# A minibinder against the helical face of a mobilization protein

A lone phenylalanine stands among the leucines, isoleucines and valines of a largely helical site on the target, a mobilization protein from Gammaproteobacteria. A 78-residue minibinder faces this site mainly with its second and third helices.

Target sequence: MEKNKTTQIQFRVSEQEKAEIREKAKSLNLKLSEYILSLHKRKTLPIPPSNIERQQLQQVAHIGNTLNQLLAIVQSGKVPDSEEMQLVIKAISLFIKLHELKR

Starting design: SAEEFEREMRALLEEAKRIVDGIEDPLLRFSAEQILNFLTQLFEAVAGNPSAPDSRRRLLVRATKLFVRKARARYDSQ

This is the structural model for those sequences.
């Protein structure tokens, strides 16, 4: 942490980009240069999911949400009624759709 | 009958376990495991309740059969 900074990096940004970067650095209580350098010191940049991967993750979430609606009933030991059993069928149907997306 | 329900459901859930354990894709396997775990818990709740209507037992068997068939779909011939 005692190394002197003897060079600089310059690049162009839009006025909107400049304002956004400054706001983010301020919210983190960092100088602009500290903010930019902290991003460099992190691991590799995340790769955004493709549209297909996003759809697949959405289907996984829909299955989980559907099953969660029944979770309290199952944990209580009660037998789901016919309408609640439709949620089981819905979860299976969502899994079938996920299977189709992965093919 | 209750004995037939339990025997059939145990066989279906064992078959489902084998299929799910063989899924290579992590998202498919995770989602299938969630459904399998839920069907297993639902089976235990129904089997442990002597007042459970026969219609619920049959519906659970049919839902579990559907799951097994669709989880195995790439092995089924048309």
């Amino acid at each position: 942490m005692e190394k002197n900074k003897t060079t600089q990096i310059q690049f162009r940004v839009s006025e909107q980009e400049k304002a956004e970067i400054r706001e983010k650095a301020k919210s983190l209580n960092l100088k602009l240069s500290e903010y930019i350098l902290s991003l460099h010191k992190r691991k590799t940049l995340p790769i955004p999911p493709s549209n297909i991967e996003r759809q697949q993750l959405q289907q996984v979430a829909h299955i989980g949400n559907t099953l969660n609606q029944l979770l309290a009933i199952v944990q209580s030991g009660k037998v789901p009624d016919s309408e609640e059993m439709q949620l089981v069928i819905k979860a299976i149907s969502l899994f079938i759709k996920l299977h189709e997306l992965k093919r | 009958s209750a004995e037939e329900f339990e025997r059939e459901m145990r066989a279906l859930l064992e078959e489902a376990k084998r299929i799910v354990d063989g899924i290579e894709d992590p998202l498919l396997r995770f989602s299938a495991e969630q459904i399998l775990n839920f069907l297993t818990q639902l089976f235990e709740a129904v089997a442990g309740n002597p007042s459970a209507p026969d219609s619920r037992r049959r519906l659970l068997v049919r839902a579990t059969k559907l799951f097994v068939r669709k989880a195995r779909a790439r092995y089924d011939s048309q």

All structures, and the direction of every change in binding, come from computation and have not been checked by experiment. Each variant is made from, and compared with, the best design so far, called the working design.

## The two ends of the site

With L27N, predicted affinity falls sharply. The binder's Leu27, early in helix 2, rests against target Gln56, Leu57 and Val60, whereas the asparagine variant cannot be placed reliably on the target. A polar amide is probably a poor substitute on this mostly nonpolar patch.

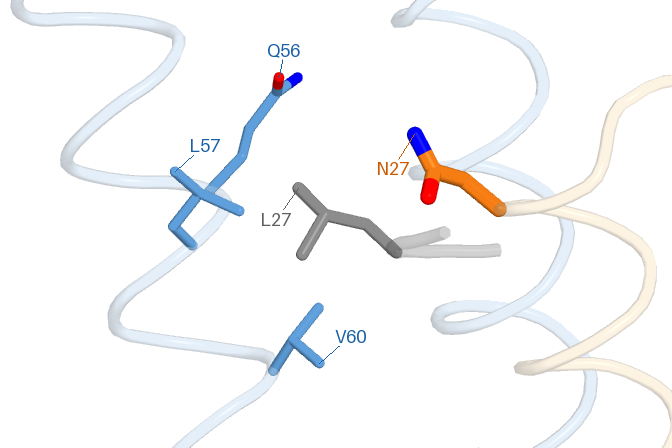
L27N beside target Gln56, Leu57 and Val60, with the old side chain in gray, the new one in orange and target residues in blue. Dashes in these pictures mark polar contacts in a single prediction; only those that persist from model to model count as bonds in the text.

The R56T variant is expected to be a much weaker binder. Arg56, on binder helix 3, lies along target Val79, Asp81 and Ser82 at the opposite end of the site. No dependable complex emerges with threonine, which may be too short to reach this stretch and has no charge to complement Asp81.

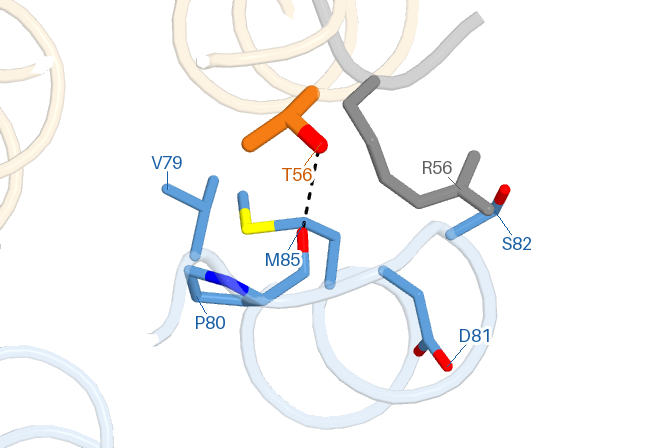
R56T near target Val79, Pro80, Asp81, Ser82 and Met85.

## Helix 3 opposite Phe95

K70A increases predicted affinity and joins the working design. The binder's Lys70 touches target Ile96, while alanine meets both Ile96 and the site's phenylalanine, Phe95. Binder Ser31 also gains contact with that ring. Removing a long, charged side chain plausibly lets the nonpolar surfaces settle closer together.

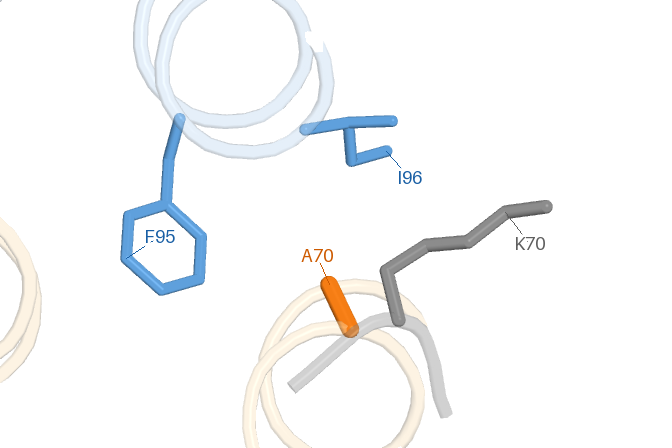
K70A with target Phe95 and Ile96.

R74V is expected to help, and it too is carried forward. The binder's Arg74 only grazes target His99, and in the starting design it sits near the like-charged target Arg103. Valine nestles against Phe95 and His99, and binder Ser77 gains a hydrogen bond to His99. Better packing and less repulsion may both contribute.

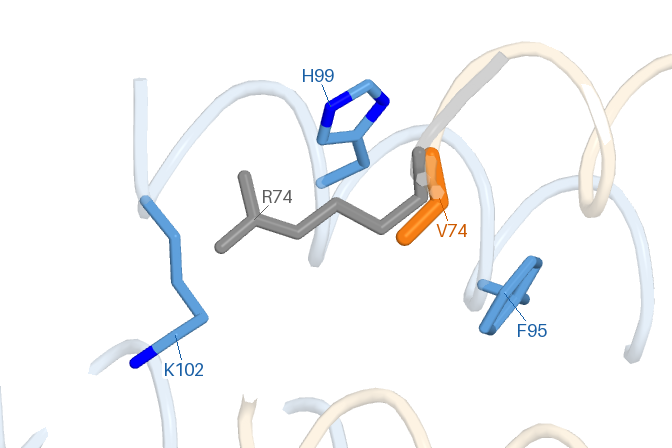
R74V among target Phe95, His99 and Lys102.

F67R brings a large decrease in predicted affinity. The binder's Phe67 leans on target Ile92 and Phe95, but with arginine no convincing bound arrangement is found. The likely cost is burying a charge in the hydrophobic middle of the interface.

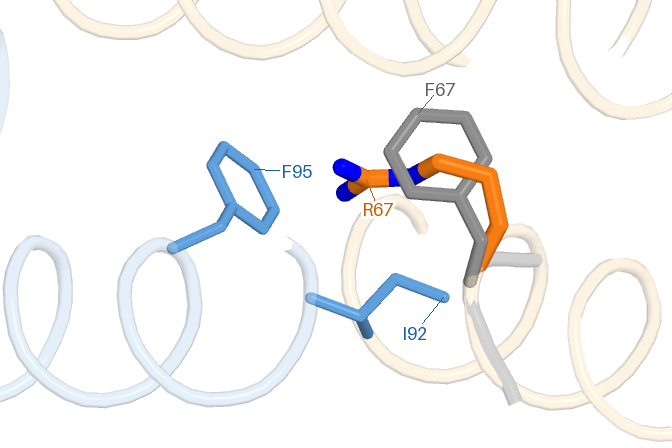
F67R laid onto the earlier design's pose, with target Ile92 and Phe95.

## The target loop and the His99 region

R56Q is inferior by the score. Glutamine trades the binder arginine's contacts with target Val79, Asp81 and Ser82 for a hydrogen bond to the Pro80 backbone and contact with Met85. Taken with R56T, this suggests that length and positive charge both matter here.

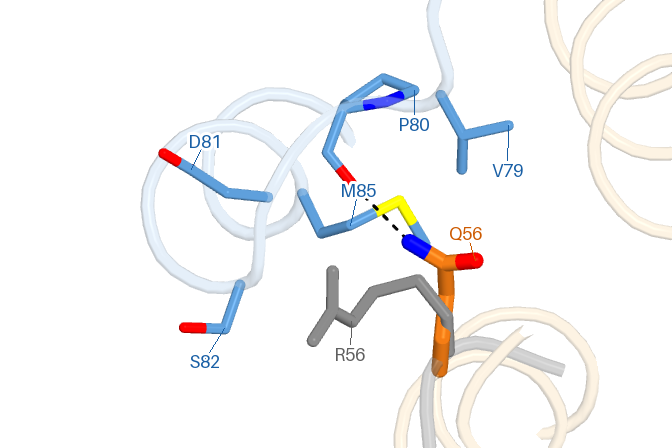
R56Q alongside target Val79, Pro80, Asp81, Ser82 and Met85.

Predicted affinity falls steeply with V74F. The new ring touches target Phe95 and His99 just as the binder's valine does, so the contacts alone do not explain the result. The space may simply suit a compact side chain.

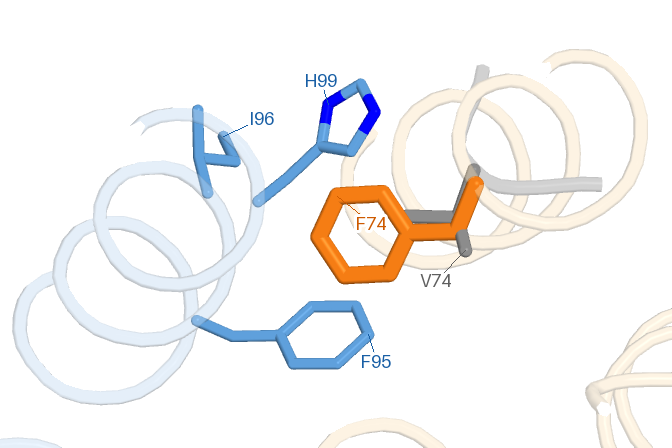
V74F facing target Phe95, Ile96 and His99.

L28I is expected to hurt. Leu28, on binder helix 2, meets target Leu98, His99 and Lys102, and isoleucine exchanges His99 for Phe95. Binder Ser31 loses its contact with Phe95, and Ser77 its hydrogen bond to His99. Since the two side chains are isomers, shape is the probable cause: isoleucine branches closer to the backbone.

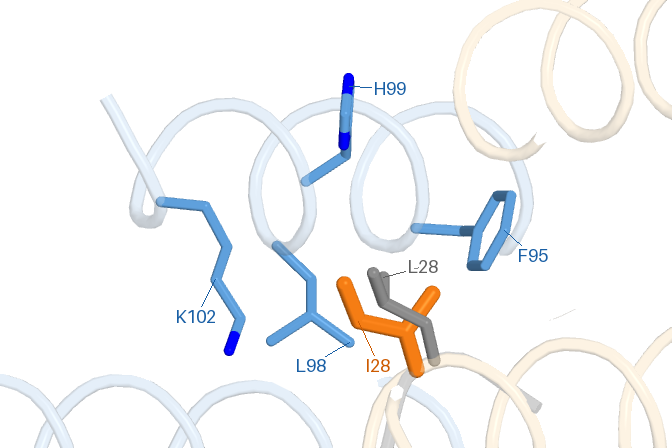
L28I with target Phe95, Leu98, His99 and Lys102.

At the same position, L28H decreases predicted affinity. Histidine reaches target Phe95, Leu98 and His99 but leaves Lys102. Binder Ala52 picks up target Val79, yet binder Asp25 no longer lies against Lys102, and the Ser77 hydrogen bond again disappears. Leucine seems to hold this neighborhood together better than either replacement.

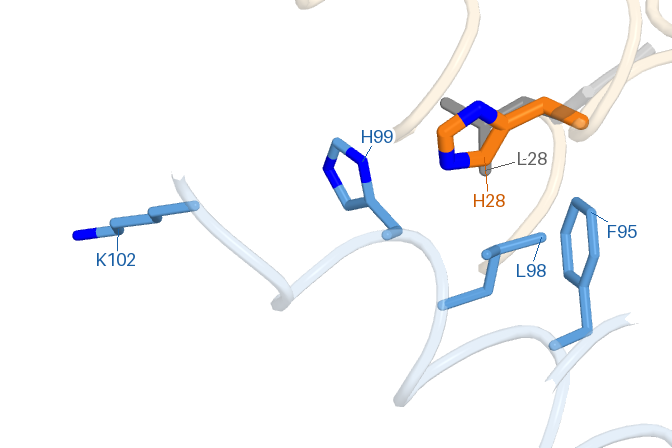
L28H amid target Phe95, Leu98, His99 and Lys102.

## Light contacts along helix 3

A73T leaves predicted affinity essentially unchanged, so the working design keeps alanine. Both side chains only skim target His99, suggesting that this binder position lies at the rim of the interface.

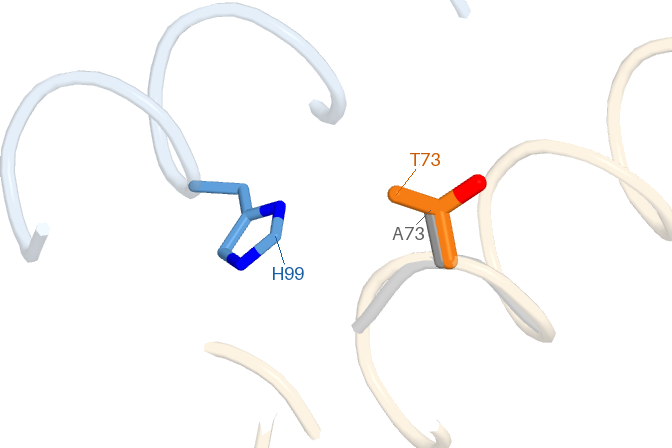
A73T next to target His99.

The A71Y variant is far inferior by the score. The binder's Ala71 hardly reaches target Phe95, and with tyrosine the binder's placement becomes uncertain. A faint contact need not mean free space, and the large ring may crowd the target or the binder's own helices.

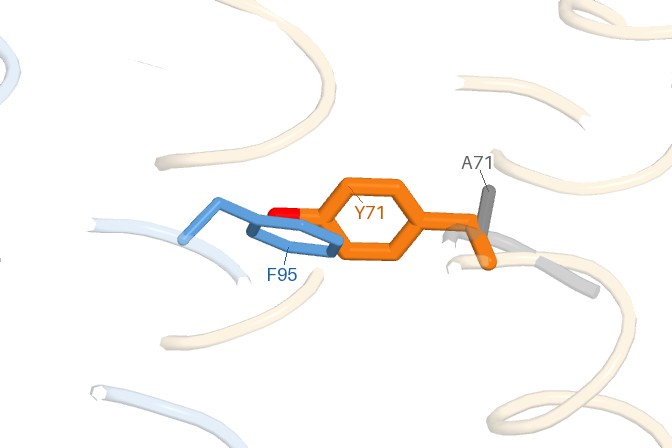
A71Y superimposed on the earlier design's pose, with target Phe95.

A73R is about level by the score and is not kept. Arginine, like alanine, makes only glancing contact with target His99, although binder Phe38 gains target Leu71. Tolerance of both threonine and arginine fits a side chain that points mostly toward solvent.

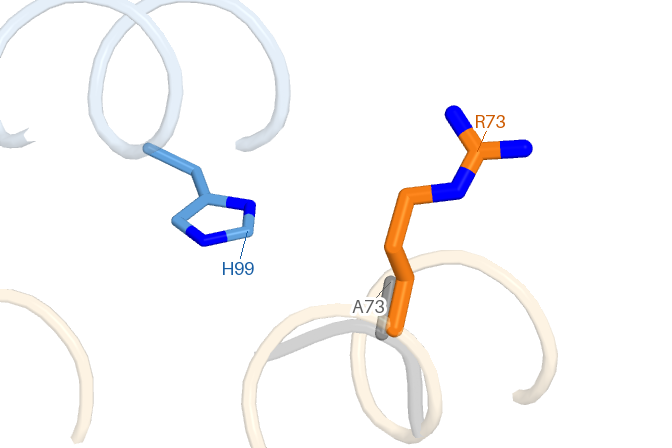
A73R beside target His99.

With A63L, predicted affinity holds about steady, and alanine stays. The binder's Ala63 brushes target Val88, Ile89 and Ile92, while leucine sits firmly on Val88 and Ile89. Fuller nonpolar contact does not always bring a predicted gain.

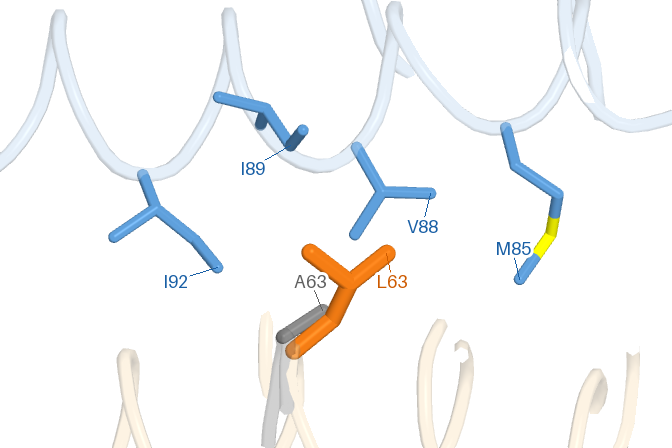
A63L opposite target Met85, Val88, Ile89 and Ile92.

## Helix 2 along the leucine-rich stretch

The S31F variant is expected to be a weaker binder. The binder's Ser31 touches target Phe95, whereas phenylalanine extends to Val60, Ile63, Leu67 and Leu98. Binder Leu27, Gln34 and Ile35 gain target Leu98, Leu67 and Ala91, respectively, but binder Asp25, Leu27 and Phe30 lose their packing with target Lys102, Leu57 and Val60. The ring appears to make room by disturbing its neighbors.

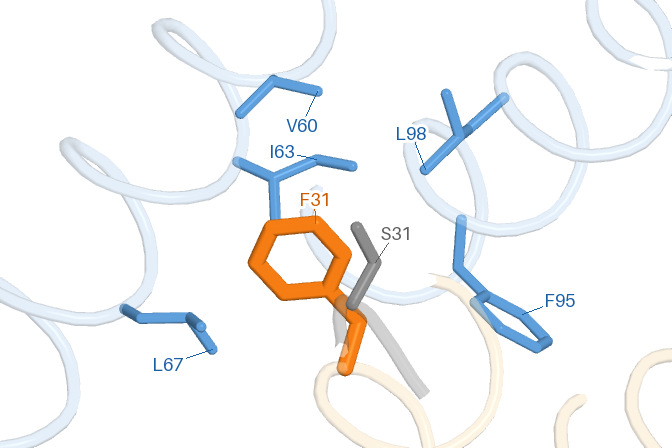
S31F surrounded by target Val60, Ile63, Leu67, Phe95 and Leu98.

Predicted affinity rises with F38V, which enters the working design. The binder's Phe38 covers target Leu67, Leu70 and Val74, and valine exchanges Val74 for Leu71. Binder Ile35 gains target Leu67 and Ala91, and binder Leu39 gains Val88. In return, binder Leu42 leaves target Met85, and binder Val46 and Arg56 leave Val79. The smaller side chain may let the middle of helix 2 seat more closely.

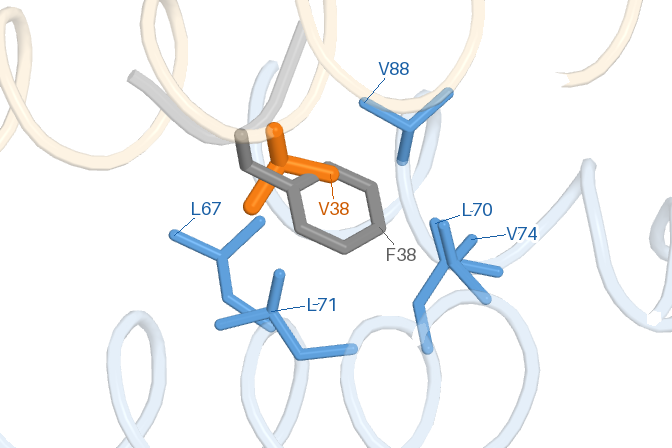
F38V with target Leu67, Leu70, Leu71, Val74 and Val88.

V38P is expected to hurt. Proline keeps the binder valine's contacts with target Leu67 and Leu71 but gives up Leu70, and binder Leu28 loses target Phe95. Although compact, proline cannot donate a backbone hydrogen bond and probably distorts the helix.

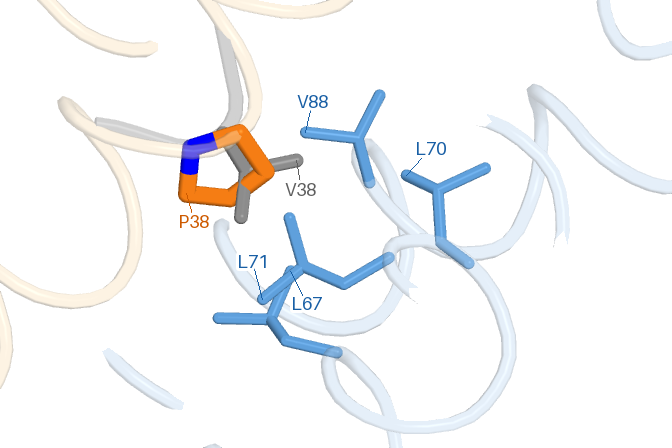
V38P against target Leu67, Leu70, Leu71 and Val88.

## The surface around Met85

L59F makes little difference to predicted affinity and is not adopted. Leu59, on binder helix 3, touches target Ser82, while phenylalanine spreads over Met85, Gln86, Val88 and Ile89. Binder Leu42 and Ala63 lose target Leu70 and Ile89, respectively, so gains and losses may cancel.

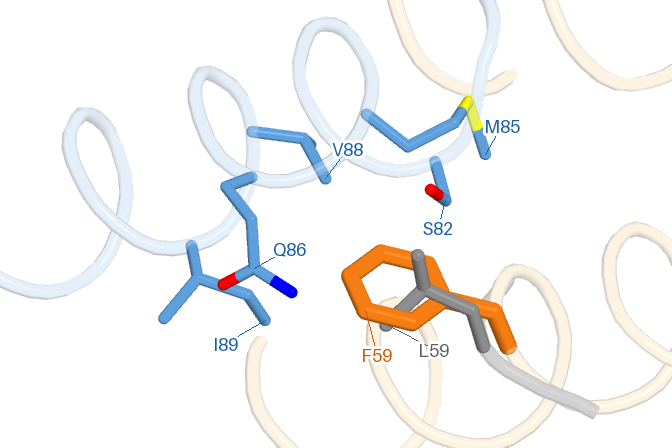
L59F near target Ser82, Met85, Gln86, Val88 and Ile89.

## The whole interface

The best design in the series carries F38V+K70A+R74V and is far superior to the start by the score, with a confidently modelled interface.

Final design: SAEEFEREMRALLEEAKRIVDGIEDPLLRFSAEQILNVLTQLFEAVAGNPSAPDSRRRLLVRATKLFVRAARAVYDSQ

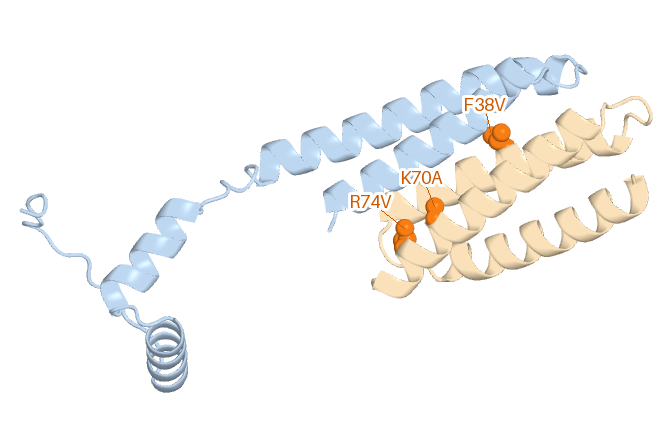
The final complex, with the target in pale blue, the binder in pale orange and the side chains that differ from the start as orange spheres.

The predictions favor a closely fitted nonpolar face over target Phe95 and its aliphatic neighbors. On the binder, that means leucine at 27 and 28, phenylalanine at 67, small residues at 31 and 70, and compact valines at 38 and 74. Binder Ile35 and Leu42 also make broad contact, though no variant tests them.

Polar contacts lie at the edges. Arginine is preferred at binder position 56, beside target Pro80 and Asp81. Binder Asp25 forms a modelled salt bridge with target Lys102, and binder Ser77 a hydrogen bond with target His99. Binder positions 59, 63 and 73 tolerate the mutations tried, without predicted benefit.

The predictions disfavor polar or charged replacements at binder positions 27, 28 and 67, long positive side chains at 70 and 74, and shorter neutral ones at 56. They also argue against isoleucine at 28, proline at 38, and aromatic bulk at 31, 38, 71 and 74. On this target, a side chain's fit appears to count for more than how much surface it touches.